Minibinder design against ribosomal RNA large subunit methyltransferase H

This site on ribosomal RNA large subunit methyltransferase H from Alphaproteobacteria mixes nonpolar and aromatic side chains with charged ones. A binder has to cover the oily surface without burying charges that lack a partner. The starting point was a helical minibinder of 92 residues. All structures were computed, as was every verdict on whether a change helped, hurt or preserved binding; nothing was measured.

Target sequence (possibly a single domain): MNITITAVGRMKSRPERILWDEYLRRIKWPVTLHEVEERKALKPKTLIAREAELLSRAIPRGAFVVALDKSGKAFSSRSFAQLFQDWINEKRKYITFVIGGPEGLDNTILSEVDLKLNMGDQTWPHLLVRCMLLEQIYRAQCILTNHPYHR

Starting binder: SKEEKRKEIKEIRELLVVLLEEFAKSFGKDDPIRKELAREVDFLKEAIAKGNDESFREVIRRLSKFVDKNYDENFDFIKILLSRLEELLDSS

Predicted starting complex, target first:
């Protein structure tokens, strides 16, 4: 099982990279980050549509696609871990998480994903959302392996 | 380089302020943890204003003690950033 995270925005040398690298080191599944960015100053509706095009081009063919969106389903840490167990049992090659920019994800991409995930109602700084996802993926791994990180 | 380390230290301190303030919001207004987080944010902001390594080593000591005393899922982010901050200060 290969995990791909396709996200709007570049961490570069920002401190969010520190969090990302630490959780990446802890995760045993292969994880690949694809960062996309539209550099033109576009109005929100046009920007969201353009970001959806960039994100879609980075999704591996045949991937199970999970969009992070507030309209999505909320999972407990244990039910989120069960998703990973199900994907392992189904022998899925690619699991792709899609994270939009500050303006969110366009409906065209949301209507085509296999699952919409709600990571909570709080508004987080944008680059932290991917680090929060990676922490939840590590927590799912810990649940599946009975590691004490999850209490 | 020293300039890159100083930039990273500054950015980590700013991220810590953001995280602590956001984490405090997840606790009820009367929760002792929320009040304690607010005090730690004030101390961190004061250390930022002073700008010396000794002030930041004291921030690391205080926050490490706080997160060790009080378990929360989000405090792992704080532990990671404090560890990096200490590493940068020790290498300067």
């Amino acid at each position: 099982m290969n995990i791909t995270i396709t996200a709007v925005g570049r961490m570069k040398s920002r401190p969010e990279r520190i969090l990302w690298d630490e959780y990446l080191r802890r995760i045993k599944w292969p994880v690949t980050l694809h960062e996309v960015e539209e550099r033109k100053a576009l109005k929100p509706k046009t920007l969201i549509a353009r970001e959806a095009e960039l994100l879609s081009r980075a999704i591996p063919r045949g991937a199970f696609v999970v969009a992070l969106d507030k309209s999505g389903k909320a999972f407990s840490s244990r039910s989120f871990a069960q998703l990973f167990q199900d994907w392992i049992n189904e022998k899925r090659k690619y699991i792709t998480f899609v994270i939009g920019g500050p303006e969110g994800l366009d409906n065209t991409i949301l209507s085509e994903v296999d699952l919409k995930l709600n990571m909570g109602d709080q508004t987080w700084p944008h680059l932290l959302v991917r680090c929060m996802l990676l922490e939840q993926i590590y927590r799912a791994q810990c649940i599946l392996t009975n590691h004490p990180y999850h209490r | 380089s020293k300039e890159e380390k100083r930039k990273e230290i500054k950015e980590i301190r700013e991220l810590l302020v953001v995280l602590l303030e956001e984490f405090a919001k997840s606790f009820g207004k009367d929760d002792p943890i929320r009040k304690e987080l607010a005090r730690e944010v004030d101390f961190l902001k004061e250390a930022i204003a002073k700008g010396n390594d000794e002030s930041f080593r004291e921030v690391i000591r205080r926050l490490s003690k706080f997160v060790d005393k009080n378990y929360d899922e989000n405090f792992d982010f704080i532990k990671i950033l404090l560890s990096r901050l200490e590493e940068l200060l020790d290498s300067s």

In the starting model, binder helix 1 lay against target Pro15, Ile18, Trp124 and Leu128. Helix 4 covered target Ile18, Leu19, Tyr23 and Met132 and formed a salt bridge with target Arg26. Each round began from the best design so far and was compared with it.

Round 1. Binder Leu19 to Glu, Glu22 to Ser, Asp76 to Asn and Phe77 to Leu were together predicted to be strongly deleterious, and were dropped. The variant could not be placed reliably on the target. Previously, Leu19 had touched target Leu128, Glu22 had touched target Trp124, Asp76 had bonded to target Tyr23 and Arg26, and Phe77 had covered target Leu19, Tyr23, Met132 and Glu135. Adding a charge beside a leucine, removing a salt bridge and shrinking an aromatic residue were all plausible costs, but none was isolated.

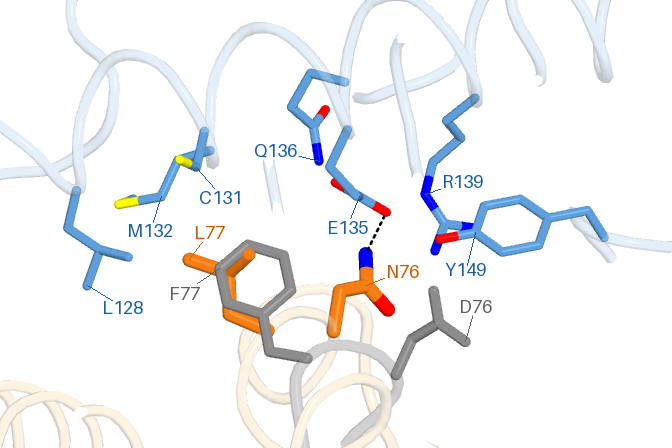
Binder Phe77 to Leu and Asp76 to Asn near target Met132, Glu135 and Tyr149, with old side chains in gray, new ones in orange and target residues in blue. Dashes in these pictures mark polar contacts in a single prediction; the text goes by what most predictions agree on, which may be fewer bonds.

Round 2. Binder Glu73 to Asp was predicted to be neutral and was not kept. This loop residue had only grazed target Arg139, whereas the shorter Asp rested against it and formed a salt bridge. An exposed ion pair competes with water, which may explain why it brought no clear gain.

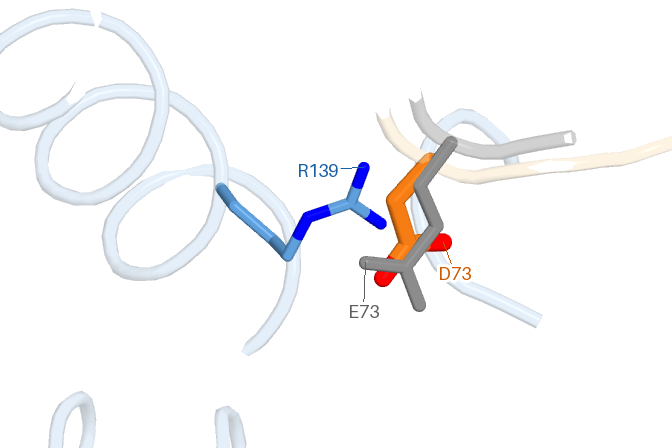
Binder Glu73 to Asp beside target Arg139.

Round 3. With Leu15 to Ile in helix 1, the design was expected to be a weaker binder, so Leu stayed. Ile retained the contacts with target Pro15 and Leu128 and added target Glu16, while binder Glu11 gained a salt bridge to target Arg14. These contacts did not explain the loss.

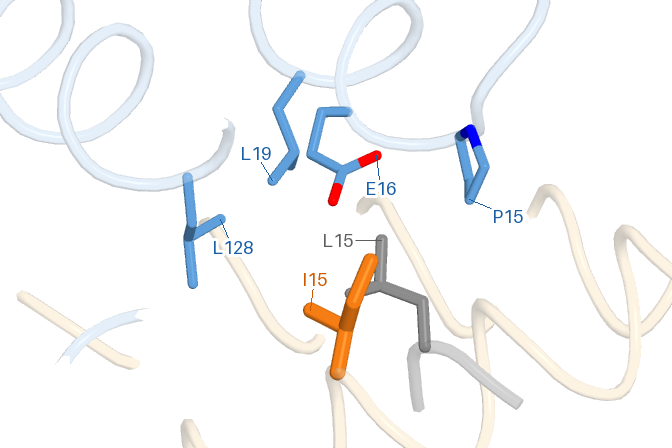
Binder Leu15 to Ile among target Pro15, Glu16, Leu19 and Leu128.

Round 4. Binder Val18 to Thr, Ser26 to Asn, Lys35 to Ile and Val41 to Ala were jointly predicted to stabilize the complex, and all were carried forward. In helix 1, Thr18 settled against target Pro125 and Asn26 hydrogen-bonded to target Gln122, where the old residues had made only glancing contact. Binder Phe77 also reached target Leu128. Positions 35 and 41, in helix 2, had no lasting target contact before or after. A closer fit to the target loop may have helped, but no single substitution could be credited.

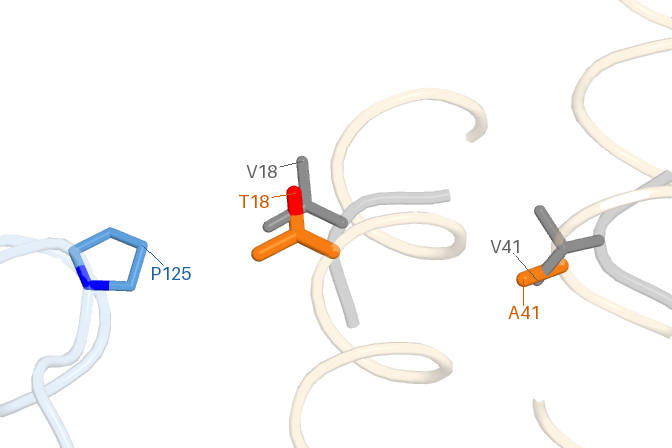
Binder Val18 to Thr and Val41 to Ala, shown with target Pro125.

Round 5. Binder Ile12 to Tyr, Phe23 to Trp, Glu73 to Ser and Arg84 to Tyr gave a variant expected to be a much weaker binder, and it was discarded. No dependable binding arrangement emerged. Ile12 and Arg84 had both met target Ile18, Phe23 had met target Trp124, and Glu73 had by then made a backbone hydrogen bond to target Arg139. The bulkier rings may have crowded the interface, though the individual effects remained unknown.

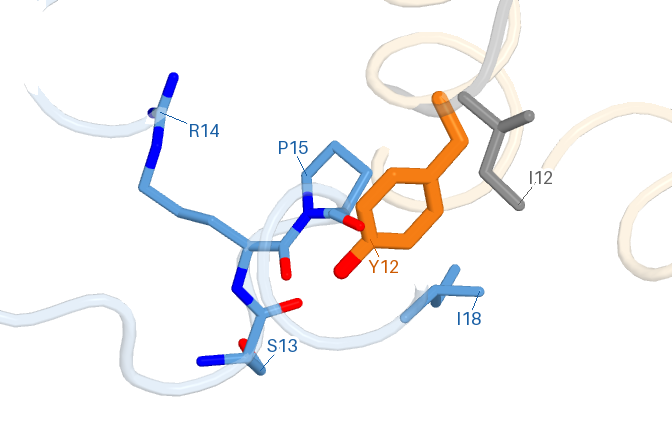
Binder Ile12 to Tyr near target Arg14, Pro15 and Ile18, with the variant laid onto the earlier design's pose.

Round 6. Binder Phe77 to Lys in helix 4 was predicted to leave binding about the same, and Phe was retained. Lys gave up the ring's contacts with target Leu19 and Leu128, kept Tyr23 and Met132, and formed a salt bridge with target Glu135. Binder Phe23 also gained contact with target Met132. Lysine has a hydrocarbon stem and a charged tip, so it plausibly suited this boundary between nonpolar and acidic surface.

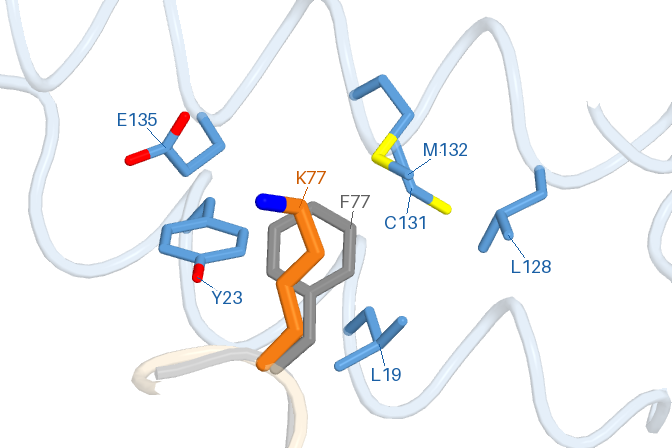
Binder Phe77 to Lys among target Tyr23, Met132 and Glu135.

Round 7. For binder Ile80 to Tyr, also in helix 4, the prediction was neutral, and Ile stayed. Ile had lain against target Leu19, Glu22 and Tyr23. Tyr instead met target Pro15, Leu19 and Leu128 and hydrogen-bonded to the backbone of target Glu16. The binder sat differently on the target, so this did not show that the ring fitted the original arrangement.

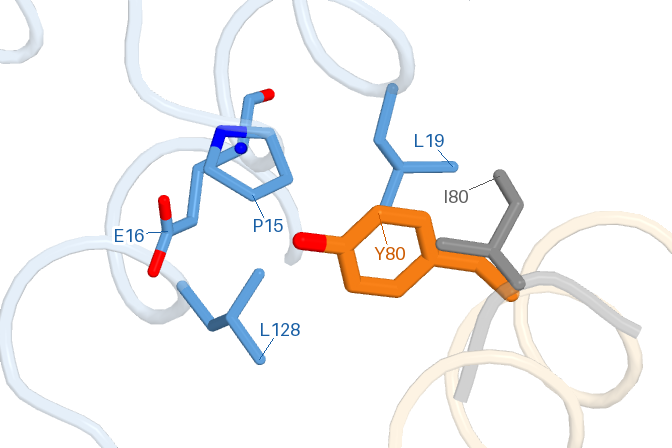
Binder Ile80 to Tyr near target Pro15, Glu16, Leu19 and Leu128, with the old binder laid onto the new pose.

Round 8. Binder Glu22 to Leu was predicted to be beneficial and became part of the best design so far. Both side chains reached from helix 1 to target Trp124, but leucine probably suited the indole ring better, offering nonpolar surface without the cost of stripping water from a carboxylate. Elsewhere, binder Leu15 regained contact with target Leu128, and binder Phe77 exchanged target Leu128 for Cys131.

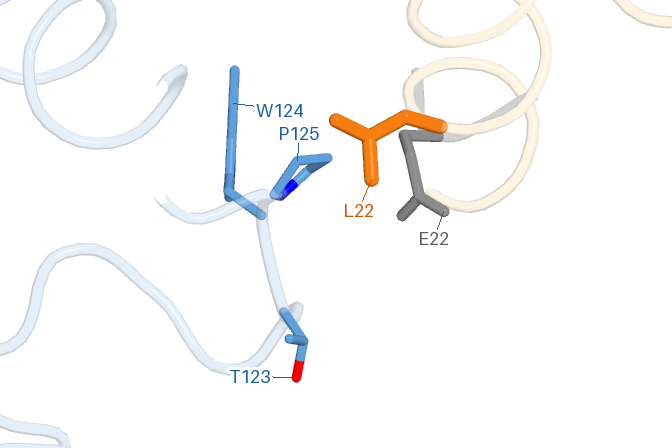
Binder Glu22 to Leu beside target Thr123, Trp124 and Pro125.

Round 9. Binder Asp90 to Glu was predicted to have no appreciable effect and was not adopted. The substitution preserved the charge near the end of helix 4, where neither side chain engaged the target.

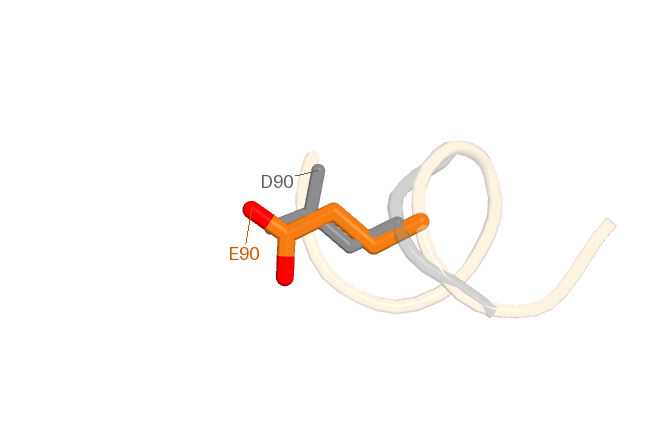
Binder Asp90 to Glu, with no target residue close enough to draw.

Round 10. Binder Ser64 to Met in helix 3 was expected to give neither a stronger nor a weaker binder, and Ser remained. Like Ser, the longer and oilier Met found no stable partner on the target.

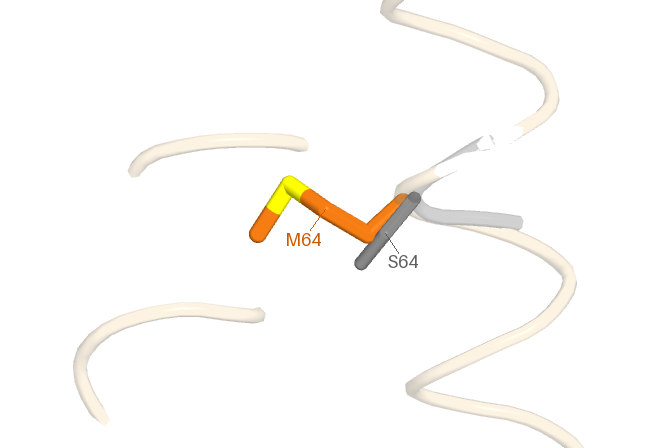
Binder Ser64 to Met, with no target residue within drawing range.

Round 11. Binder Leu15 to Met was predicted to be neutral and was set aside. Met still touched target Pro15 and Leu128, but no longer Glu16. Binder Glu8 and Leu81 gained contacts with target Arg14 and Pro15, respectively, while binder Leu19 lost target Leu128. The flexible nonpolar chain apparently redistributed the packing without improving it.

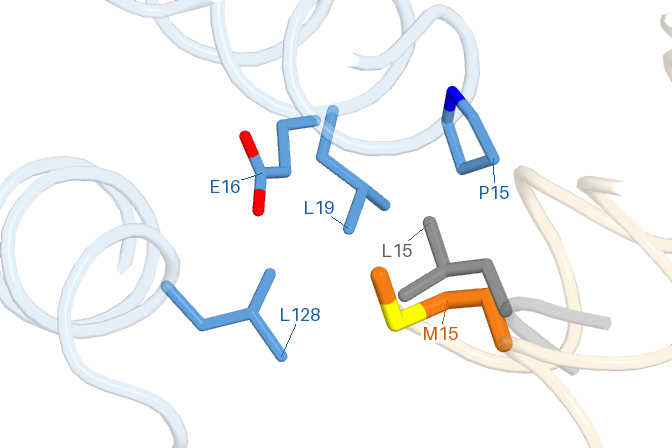
Binder Leu15 to Met among target Pro15, Glu16, Leu19 and Leu128.

Round 12. Binder Phe23 to Asn in helix 1 was predicted to destabilize the complex and was rejected. Phe had rested against target Trp124, whereas the small, polar Asn held no target contact. Binder Leu15 also lost target Leu128, Tyr71 lost target Arg151, and Glu73 lost its backbone hydrogen bond to target Arg139, although binder Phe77 regained target Leu128. The spread of these losses suggested that the aromatic contact helped seat the whole binder.

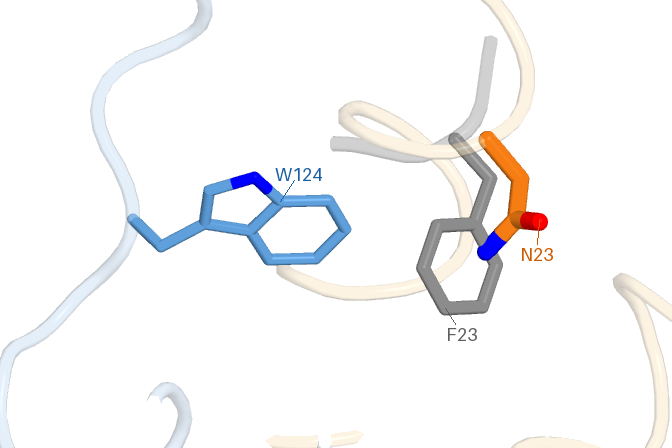
Binder Phe23 to Asn beside target Trp124.

Round 13. After Arg13 to Ser in helix 1, the design was expected to be a stronger binder, and it became the best design so far. Neither residue had a persistent contact with the target, so the contacts offered no explanation.

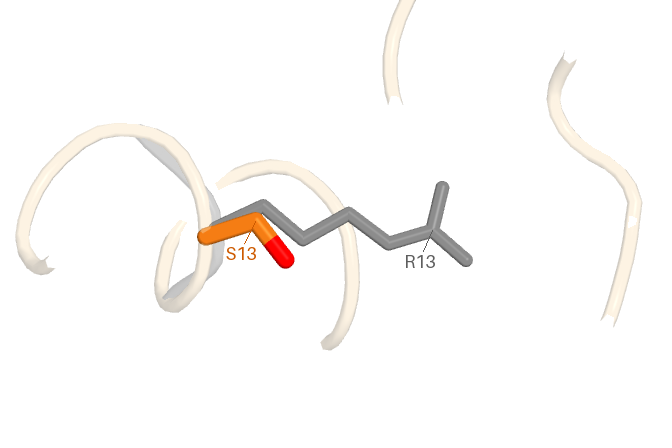
Binder Arg13 to Ser, with no target residue near enough to show.

Round 14. Binder Leu15 to Val was predicted to be neutral, and Leu was kept. The smaller Val touched only target Pro15, giving up Glu16 and Leu128. Because Val and Ile both branch at the beta carbon, branching alone could not account for round 3, although that round used an earlier design.

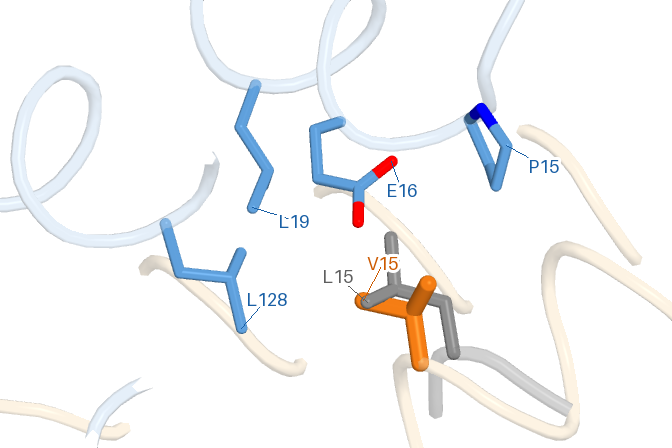
Binder Leu15 to Val near target Pro15, Glu16, Leu19 and Leu128.

Round 15. Binder Asn52 to Asp left predicted binding essentially unchanged and was not carried forward. It added a negative charge at a loop position that had no steady hold on the target in either form.

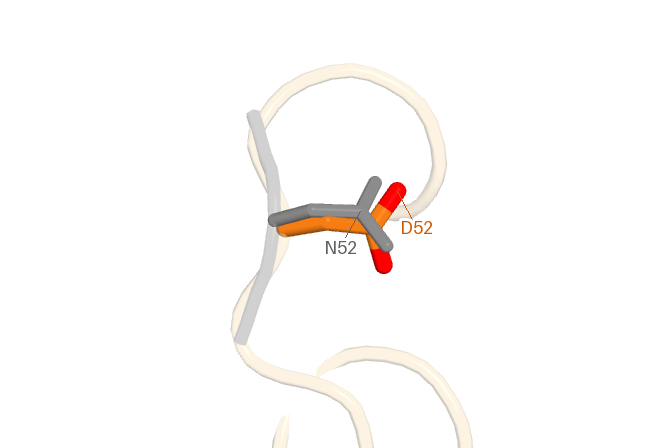
Binder Asn52 to Asp, with no target residue close enough to draw.

The best design overall came from round 13 and carried Arg13 to Ser, Val18 to Thr, Glu22 to Leu, Ser26 to Asn, Lys35 to Ile and Val41 to Ala. It was expected to be a much stronger binder than the starting design, and its interface was modelled with confidence. Binder Leu22 touched target Trp124 and Gln122, with a backbone hydrogen bond to the latter. The Thr18 and Asn26 contacts from round 4 were no longer evident.

Final binder: SKEEKRKEIKEISELLVTLLELFAKNFGKDDPIRIELAREADFLKEAIAKGNDESFREVIRRLSKFVDKNYDENFDFIKILLSRLEELLDSS

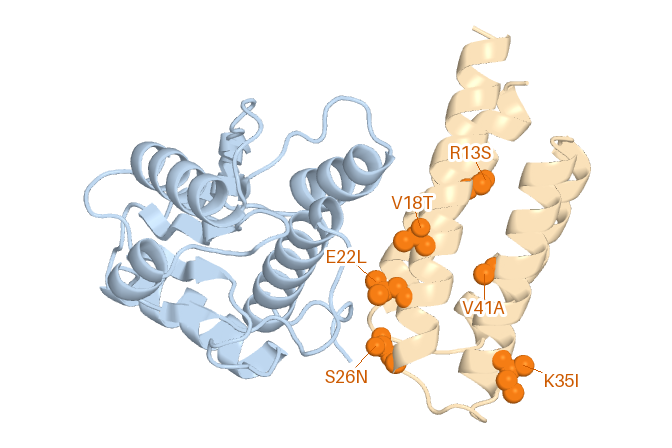
The final complex, with the target in pale blue, the binder in pale orange and side chains that differ from the start as orange spheres.

Overall, the predictions favored nonpolar cover for target Trp124, with Leu at binder position 22 and Phe at 23. Binder Leu15 and Leu19 covered target Leu128, and Met or Val was tolerated at 15. In helix 4, binder Ile80 and Leu81 covered target Leu19, while position 77 accepted either Phe or a Lys paired with target Glu135. Binder Asp76 supplied a polar partner for target Tyr23 and Arg26, though it was never tested alone. Extra salt bridges did not ensure a predicted gain, and substitutions away from the interface were mostly neutral, with Ser13 an unexplained exception. The predictions argued against Glu at binder position 22, Asn at 23, Ile at 15, and the combined changes to interface size and charge in rounds 1 and 5.